# Minibinder mutations against PotA

The target is the spermidine/putrescine import ATP-binding protein PotA from Bacillota.

Target sequence: MTYITEPKNAFVAKFIGESNIVNGIMLEDFVVEFAGGTFKCVDRGFNKMEEVDVVIRPEDLEIAPLEESLLKGTVTSVTFKGVHYEMMVKDGNIDWMVHSTIMKPIGTEIGMNVLPDNIHIMKKVIKK

Starting binder: NNEPPEPGETPAERRRRIIRDLEHSIDILYRRYKEARAAGRYEEAQEIMNIGVELAQQLAEAKQ

Predicted starting complex, target first:
């Protein structure tokens, strides 16, 4: 799990904008595994079990009740950015960045969801 | 980058032109990417993303 401050994230930020990047596996067309769960997506044409980068914009993570959510974590920071809050949300080794008009206090465990068409799949670059 | 220098262009001027051209191309590709996704043309959008990310990497290298 990485976010925008690492070099790979800087490349993604130039094309997609500020983003959460996590490792994922394309289980089959329209189905990606990441963050310990299985998610619908809108992408196809990958090899079965192909490793990919899963890219999700902070504003596309929607806060929801834990029992209605596929993602979860604990708020570790809250920063007001003028038009929205930026929250960091920790789930084990994963640090999610969330941009929302709703804030949750530090220490709160929250759920998060993402629509399938807001999950962006990047092929990993093969480095020589 | 593959483009030849223009007559009288210094190395610094060439680098700035390459950067400007890459940034412009990336902006265009991202707009087309968003349009393709909004229209449900997801395979087209994926190809545009692959190209855009490659150009973004070239941009980072040009800025070094």
């Amino acid at each position: 799990m990485t976010y925008i401050t690492e070099p790979k994230n800087a490349f993604v930020a130039k094309f997609i904008g500020e983003s959460n990047i996590v490792n994922g596996i394309m289980l089959e067309d329209f189905v990606v595994e990441f963050a310990g769960g299985t998610f619908k997506c809108v992408d196809r044409g990958f090899n079965k079990m192909e490793e990919v980068d899963v890219v999700i914009r902070p504003e596309d993570l929607e806060i929801a009740p834990l029992e209605e959510s596929l993602l979860k974590g604990t708020v570790t920071s809250v920063t007001f950015k003028g038009v929205h809050y930026e929250m960091m949300v920790k789930d084990g080794n994963i640090d999610w960045m969330v941009h929302s008009t709703i804030m949750k206090p530090i220490g709160t465990e929250i759920g998060m969801n993402v629509l399938p068409d807001n999950i962006h799949i990047m092929k990993k670059v093969i480095k020589k | 980058n593959n483009e030849p220098p223009e007559p009288g262009e210094t190395p610094a001027e060439r680098r700035r032109r390459i950067i400007r051209d890459l940034e412009h191309s990336i902006d265009i590709l991202y707009r087309r990417y968003k349009e393709a996704r909004a229209a449900g043309r997801y395979e087209e959008a994926q190809e545009i993303m692959n190209i855009g990310v490659e150009l973004a990497q070239q941009l980072a290298e040009a800025k070094q």

All structures and binding outcomes here are computed predictions, not measurements.

## Step 1: R37Y, Y42V and V53F

The R37Y, Y42V, V53F variant is predicted to lose binding strength against the starting binder, which remains the parent sequence. In the parent, binder Arg37 hydrogen-bonds to the backbone of target Asp117 and Ile119, Tyr42 rests on target Val42, and Val53 meets target Phe15 and Met122. The variant cannot be placed reliably. Losing the arginine's hydrogen bonds is a plausible cause, but no mutation is tested alone.

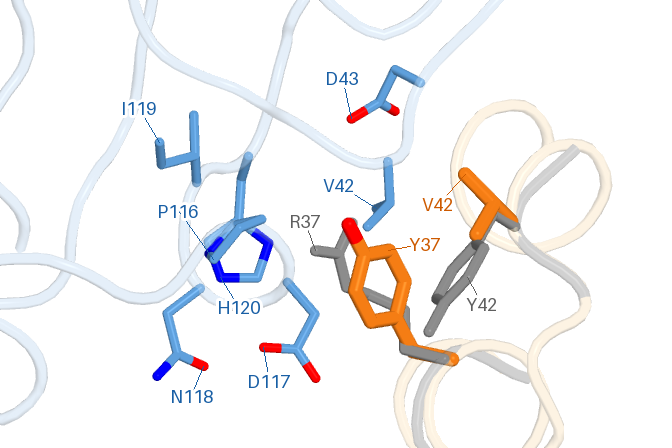
R37Y and Y42V laid onto the parent's pose near target Val42, Asp117 and His120, with old side chains gray, new ones orange and target residues blue. These views use one predicted model apiece and draw its polar contacts as dashes; only those that persist from model to model count as bonds in the text.

## Step 2: A56G

With A56G, the complex is predicted to form about as readily, and the parent sequence stays. Ala56, on the binder's second helix, sits against target Phe11, whereas glycine only grazes it. Elsewhere, binder Met49 reaches that ring and binder Asp27 gains a salt bridge to target Lys14, which may offset lost packing on target Phe15 and Ile16.

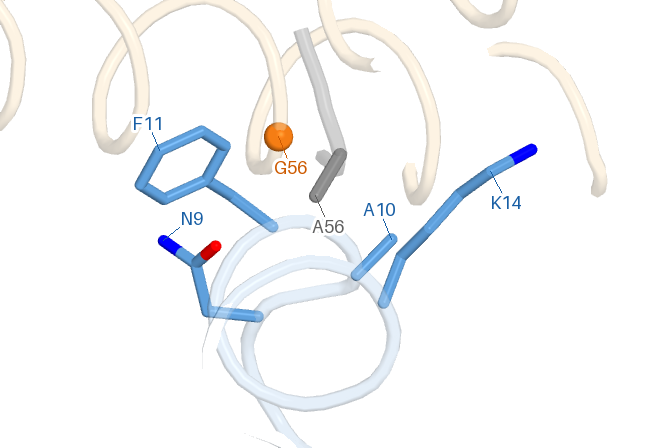
A56G beside target Asn9, Ala10, Phe11 and Lys14.

## Step 3: I26L

The binder carrying I26L outperforms the parent sequence in predicted binding, and the mutation is carried forward. On the first helix, Ile26 contacts target Phe15, while leucine reaches both Phe11 and Phe15. Moving the side-chain branch outward may suit this aromatic pair. Binder Leu29 also gains contact with target Phe15, and binder Asp27 pairs with target Lys14.

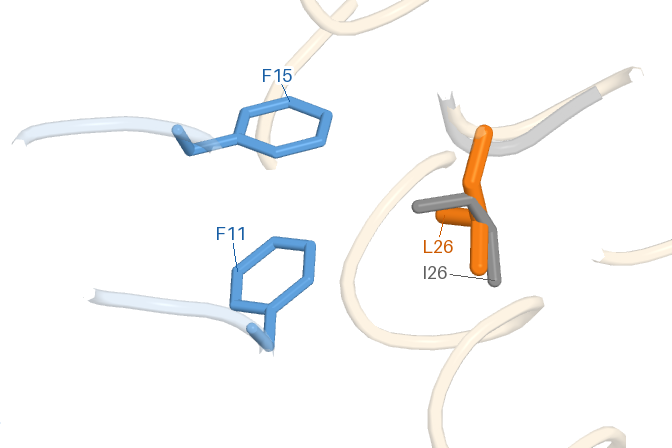
I26L near target Phe11 and Phe15, with the old binder laid onto the new pose.

## Step 4: K34R and V53I

With K34R and V53I, predicted binding gets better, and both join the parent sequence. Binder Lys34 only brushes target Phe15, but arginine hydrogen-bonds to its backbone. Binder Ile53 keeps valine's contacts with target Phe11, Met122 and Val125 and adds Lys123. Either the longer hydrogen-bond donor or the extra nonpolar bulk could account for the gain.

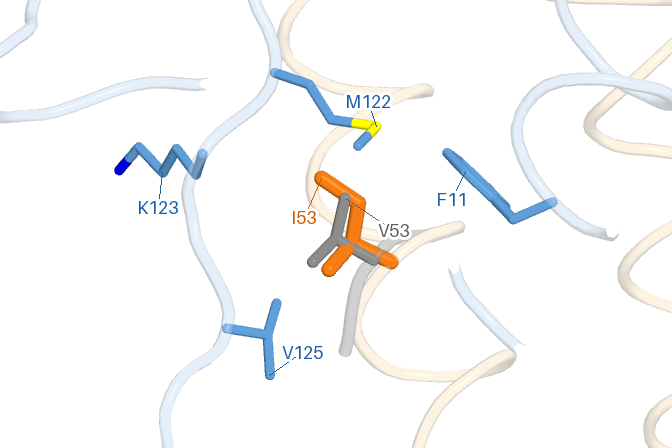
V53I among target Phe11, Met122, Lys123 and Val125.

## Step 5: R34Q, I53K and E61L

Making R34Q, I53K and E61L is expected to compromise binding, so the parent sequence stands. Binder Gln34 loses the backbone hydrogen bond to target Phe15. Binder Lys53 still lies against target Phe11 and Met122 and bonds to the backbone of target Lys123, but a charge beside this nonpolar patch may be costly. Binder position 61 makes no lasting contact in either form.

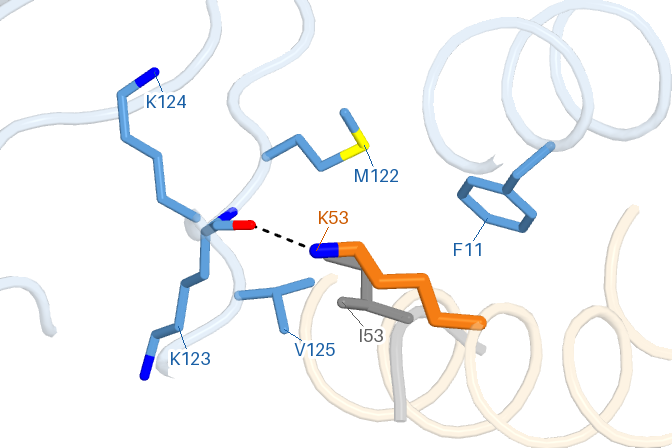
I53K with target Phe11, Met122 and Lys123.

## Step 6: R37L, Q57E and E61D

The computed effect of R37L, Q57E and E61D on binding is strongly unfavorable, and none is kept. No dependable bound arrangement emerges. In the parent, binder Gln57 hardly reaches target Val125 and Glu61 has no stable partner. Suspicion therefore falls on R37L, since leucine cannot replace arginine's hydrogen bonds to the target backbone, though this step does not isolate it.

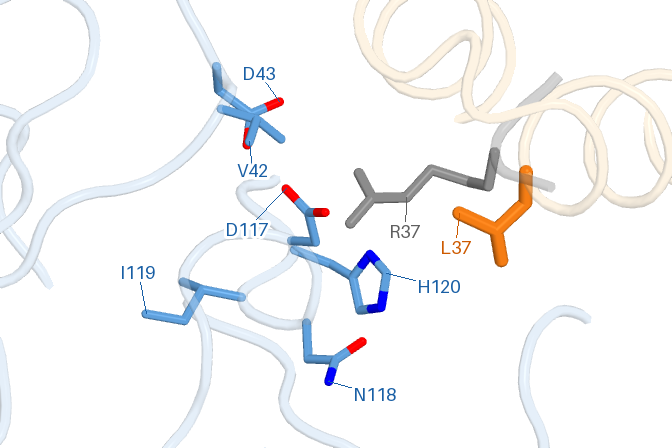
R37L near target Asp117, Ile119 and His120.

## Step 7: A56G

On the current parent sequence, the A56G variant loses a great deal of predicted binding strength and is dropped. Glycine again gives up alanine's packing on target Phe11. Binder Leu26 trades target Phe15 for Phe11, while binder Tyr30 and Arg37 lose their packing on target Lys14 and His120, respectively. The same mutation is neutral in step 2, so its effect appears to depend on the surrounding sequence.

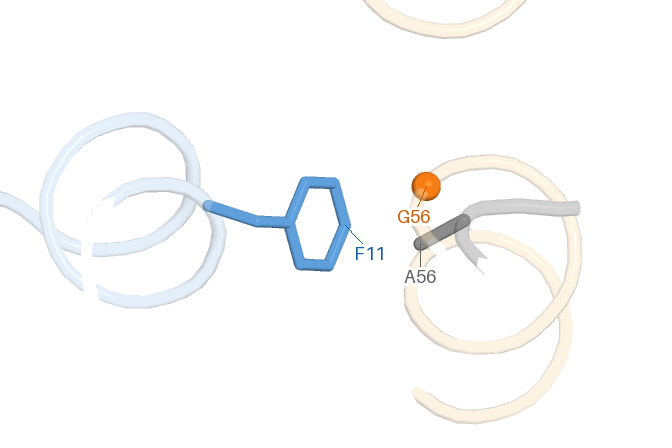
A56G next to target Phe11.

## Step 8: Y30L, L55K and A56G

With Y30L, L55K and A56G together, the complex is predicted to form more readily, and all three enter the parent sequence. Binder Leu30 retains tyrosine's contacts with target Lys14 and Phe15, position 55 has no persistent target contact, and Gly56 skims target Lys8, Asn9 and Phe11.

Binder Leu26 moves from target Phe15 to Ala10 and Phe11, and binder Arg37 gains a salt bridge to target Asp43. Smaller side chains on both helices may let the binder settle differently, but no single mutation can take the credit.

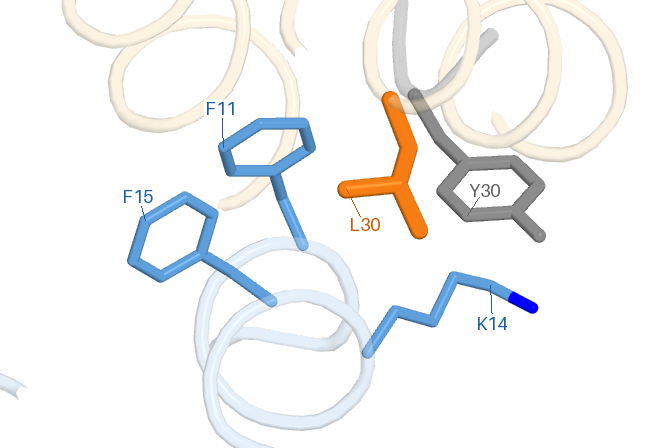
Y30L beside target Phe11, Lys14 and Phe15.

## Step 9: E43D

The binder carrying E43D roughly matches the parent sequence in predicted binding, and Glu43 stays. Both acids lie against target Arg44 and form a salt bridge with it. This suggests that the charge pair tolerates a side chain one carbon shorter.

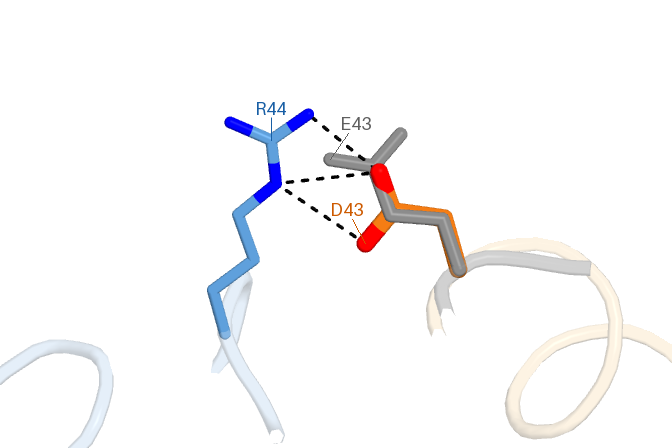
E43D with target Arg44.

## Step 10: R37N and A60E

With R37N and A60E, predicted binding gets much worse, and neither is retained. Binder Asn37 keeps a hydrogen bond to the backbone of target Asp117 but loses arginine's links to target Asp43, Ile119 and His120. A short, neutral amide probably cannot span this site. Binder Glu60 stays against target Lys8 and adds a bond to the backbone of target Ala10, without rescuing the variant.

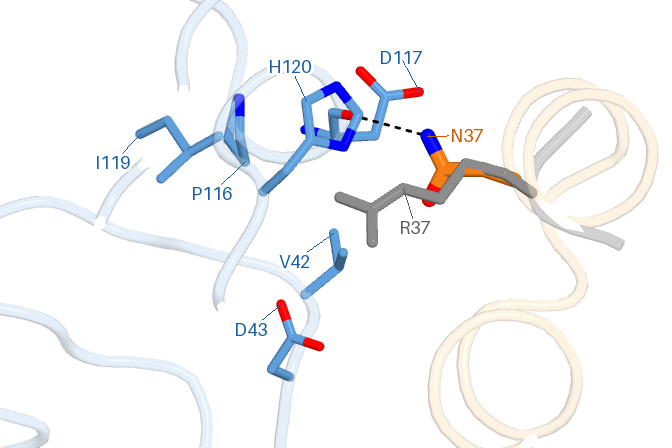
R37N among target Asp43, Asp117, Ile119 and His120.

## Step 11: L30F and A60I

Introducing L30F and A60I is expected to compromise binding severely, leaving the parent sequence in place. Binder Phe30 touches target Lys14 and Phe15 as leucine does, while position 60 switches from target Lys8 to Pro7. Binder Leu26 loses target Ala10 and Phe11, although other contacts appear. The added bulk may disturb the fit, but the contacts do not clearly explain so large a loss.

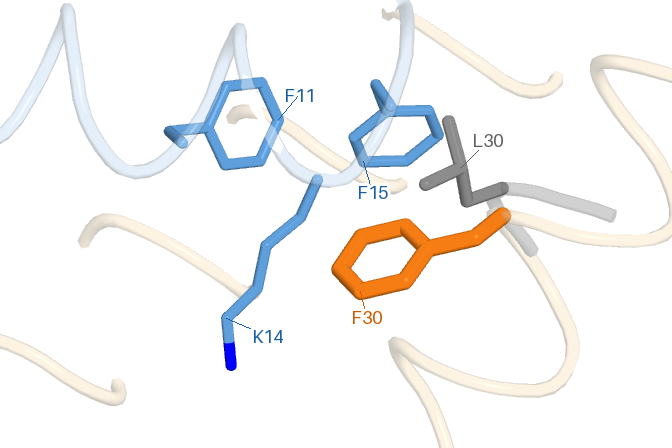
L30F near target Phe11, Lys14 and Phe15.

## Step 12: Q46I and M49I

For Q46I and M49I, the computed effect on binding is very unfavorable, and both are discarded. In the parent, binder Gln46 rests on target Phe46, and Met49 reaches target Phe15, Ile121 and Met122. The variant has no trustworthy placement. Isoleucine, shorter and branched close to the backbone, may lack the reach and flexibility needed at one or both sites.

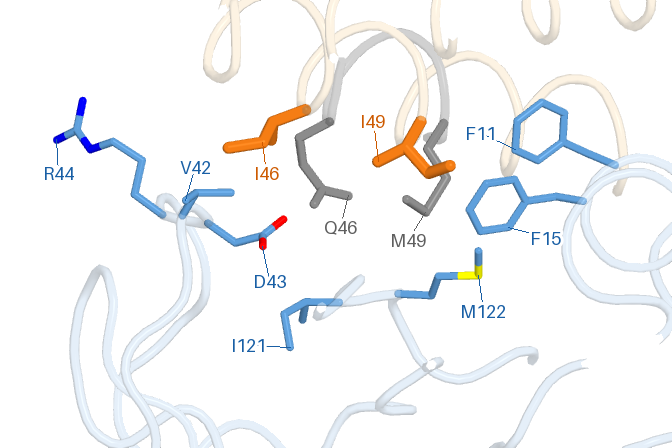
M49I and Q46I near target Phe15, Arg44, Ile121 and Met122.

## Step 13: L30I, Y33T and G56N

The L30I, Y33T, G56N variant loses much of the parent's predicted binding strength and is not kept. Its position on the target is uncertain. In the parent, binder Tyr33 lies against target Phe15 and His120 and hydrogen-bonds to the histidine, a double role for which threonine is probably too short. Altered branching at binder position 30 or added bulk at 56 could also contribute.

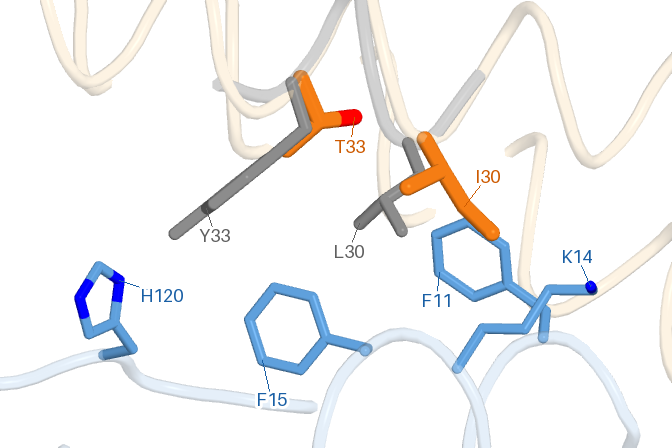
L30I and Y33T laid onto the parent's pose, with target Phe11, Lys14, Phe15 and His120.

## Step 14: L26I

With L26I, the complex is predicted to form more readily, and this reversal of step 3 becomes the parent sequence. Binder Leu26 contacts target Ala10, Phe11 and Lys14, whereas isoleucine keeps only Phe11. Binder Met49 also gains contact with that ring. The contacts alone do not settle why this helps, but the preferred shape at position 26 seems to change with its neighbors.

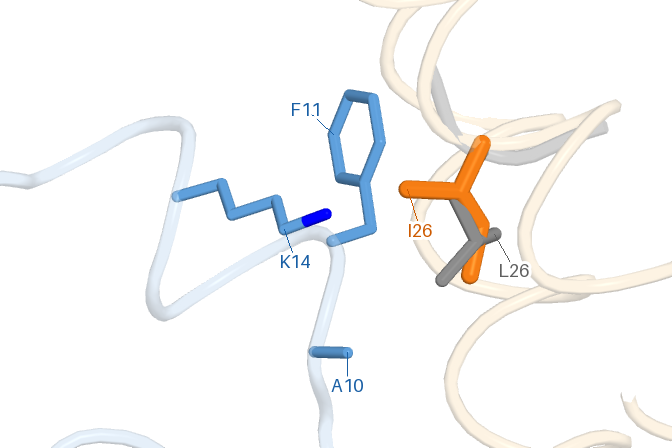
L26I beside target Ala10, Phe11 and Lys14.

## Step 15: M49L and G52V

The binder carrying M49L and G52V falls far below the parent sequence in predicted binding and is set aside. Binder Met49 touches target Phe11, Phe15, Ile121 and Met122, but leucine retains only Met122. Binder Val52 just brushes target Val12. The binder shifts, and its Asp27 loses the salt bridge to target Lys14. Shorter reach at 49 or crowding at 52 could be responsible.

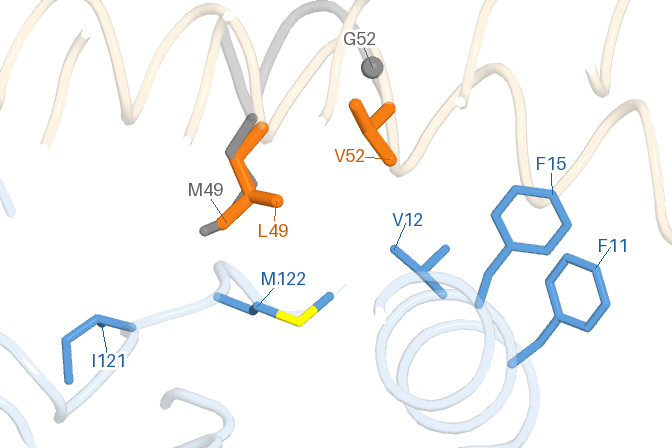
M49L and G52V with target Phe11, Val12, Phe15, Ile121 and Met122.

## Step 16: G56A

With G56A, predicted binding gets much worse, so Gly56 stays. Alanine regains contact with target Phe11, but the binder moves. Its Tyr33 loses packing on target His120, its Arg37 loses the salt bridge to target Asp43, and its Met49 leaves target Ile121. In this parent, one methyl group appears enough to disturb distant contacts.

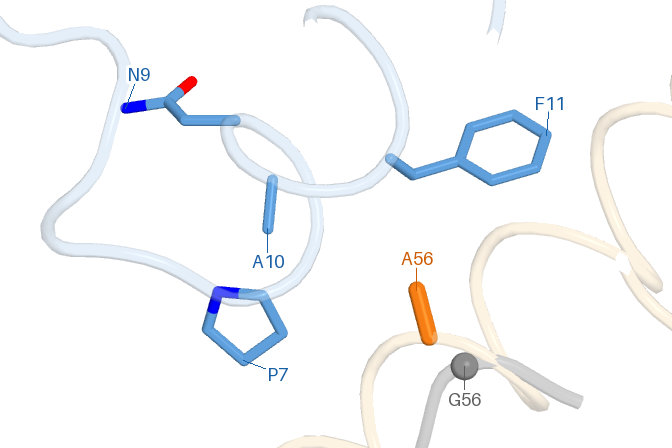
G56A near target Pro7, Asn9, Ala10 and Phe11.

## Step 17: L29P, L30V and E43I

Making L29P, L30V and E43I is expected to weaken binding greatly, and the parent sequence is unchanged. Binder Val30 keeps target Phe11 but loses leucine's contacts with target Lys14 and Phe15. Binder Ile43 touches target Arg44 but cannot form the salt bridge. Binder Pro29 meets target Phe11, yet proline may distort the first helix. Any of these could contribute.

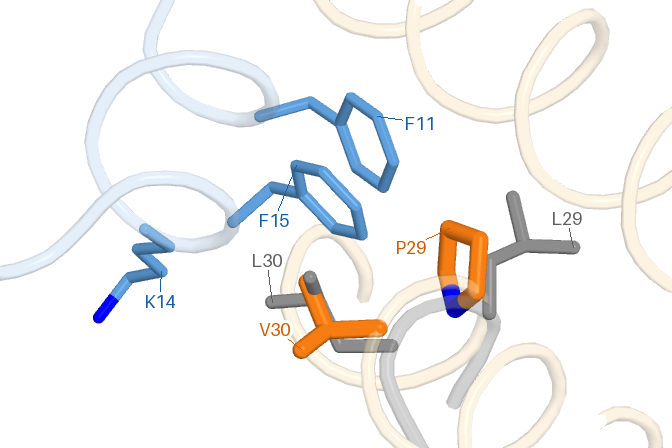
L30V and L29P beside target Phe11, Lys14 and Phe15.

## Step 18: I26M and G56Y

The modelled effect of I26M and G56Y on binding is strongly unfavorable, and neither is adopted. Binder Met26 reaches target Phe15 as well as Phe11, and Tyr56 covers target Pro7, Ala10 and Phe11. However, binder Leu30 loses target Phe11 and Lys14, and binder Arg37 loses its salt bridge to target Asp43. As in step 16, filling position 56 may cost more elsewhere than it gains locally.

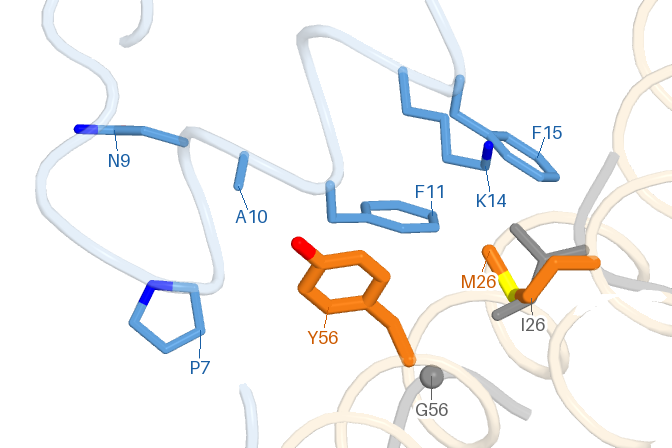
G56Y and I26M with target Pro7, Ala10, Phe11 and Phe15.

## Y30L, K34R, V53I, L55K and A56G combined

The best design is the parent sequence established in step 14. It carries these five mutations and is predicted to bind far better than the starting binder.

Final binder: NNEPPEPGETPAERRRRIIRDLEHSIDILLRRYREARAAGRYEEAQEIMNIGIEKGQQLAEAKQ

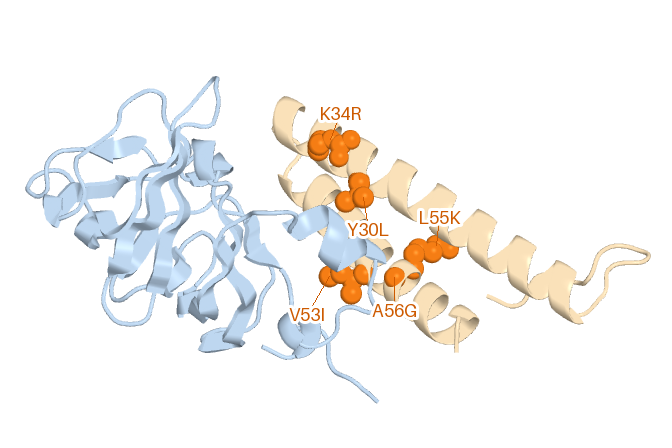
The whole final complex, with the target pale blue, the binder pale orange and side chains that differ from the start as orange spheres.

## What PotA wants from a binder

The predictions favor nonpolar side chains fitted around target Phe11, Phe15 and Met122: aliphatic residues at binder positions 26, 30 and 53, and flexible methionine at 49. Beside this patch, they favor binder Tyr33 against target His120, and binder Arg37 linking target Asp43 with the backbone of Asp117 and Ile119. Acids at binder positions 27 and 43 pair with target Lys14 and Arg44, and either acid serves at 43.

The predictions argue against replacing binder Tyr33, Arg37 or Met49, or putting a charge at 53, although these changes are only tested alongside others. Once Leu30 and Gly56 are in place together, every variant that enlarges position 56 fares much worse. Preferences at positions 26 and 56 depend on the parent, so a new local contact is best judged by what happens across the whole interface.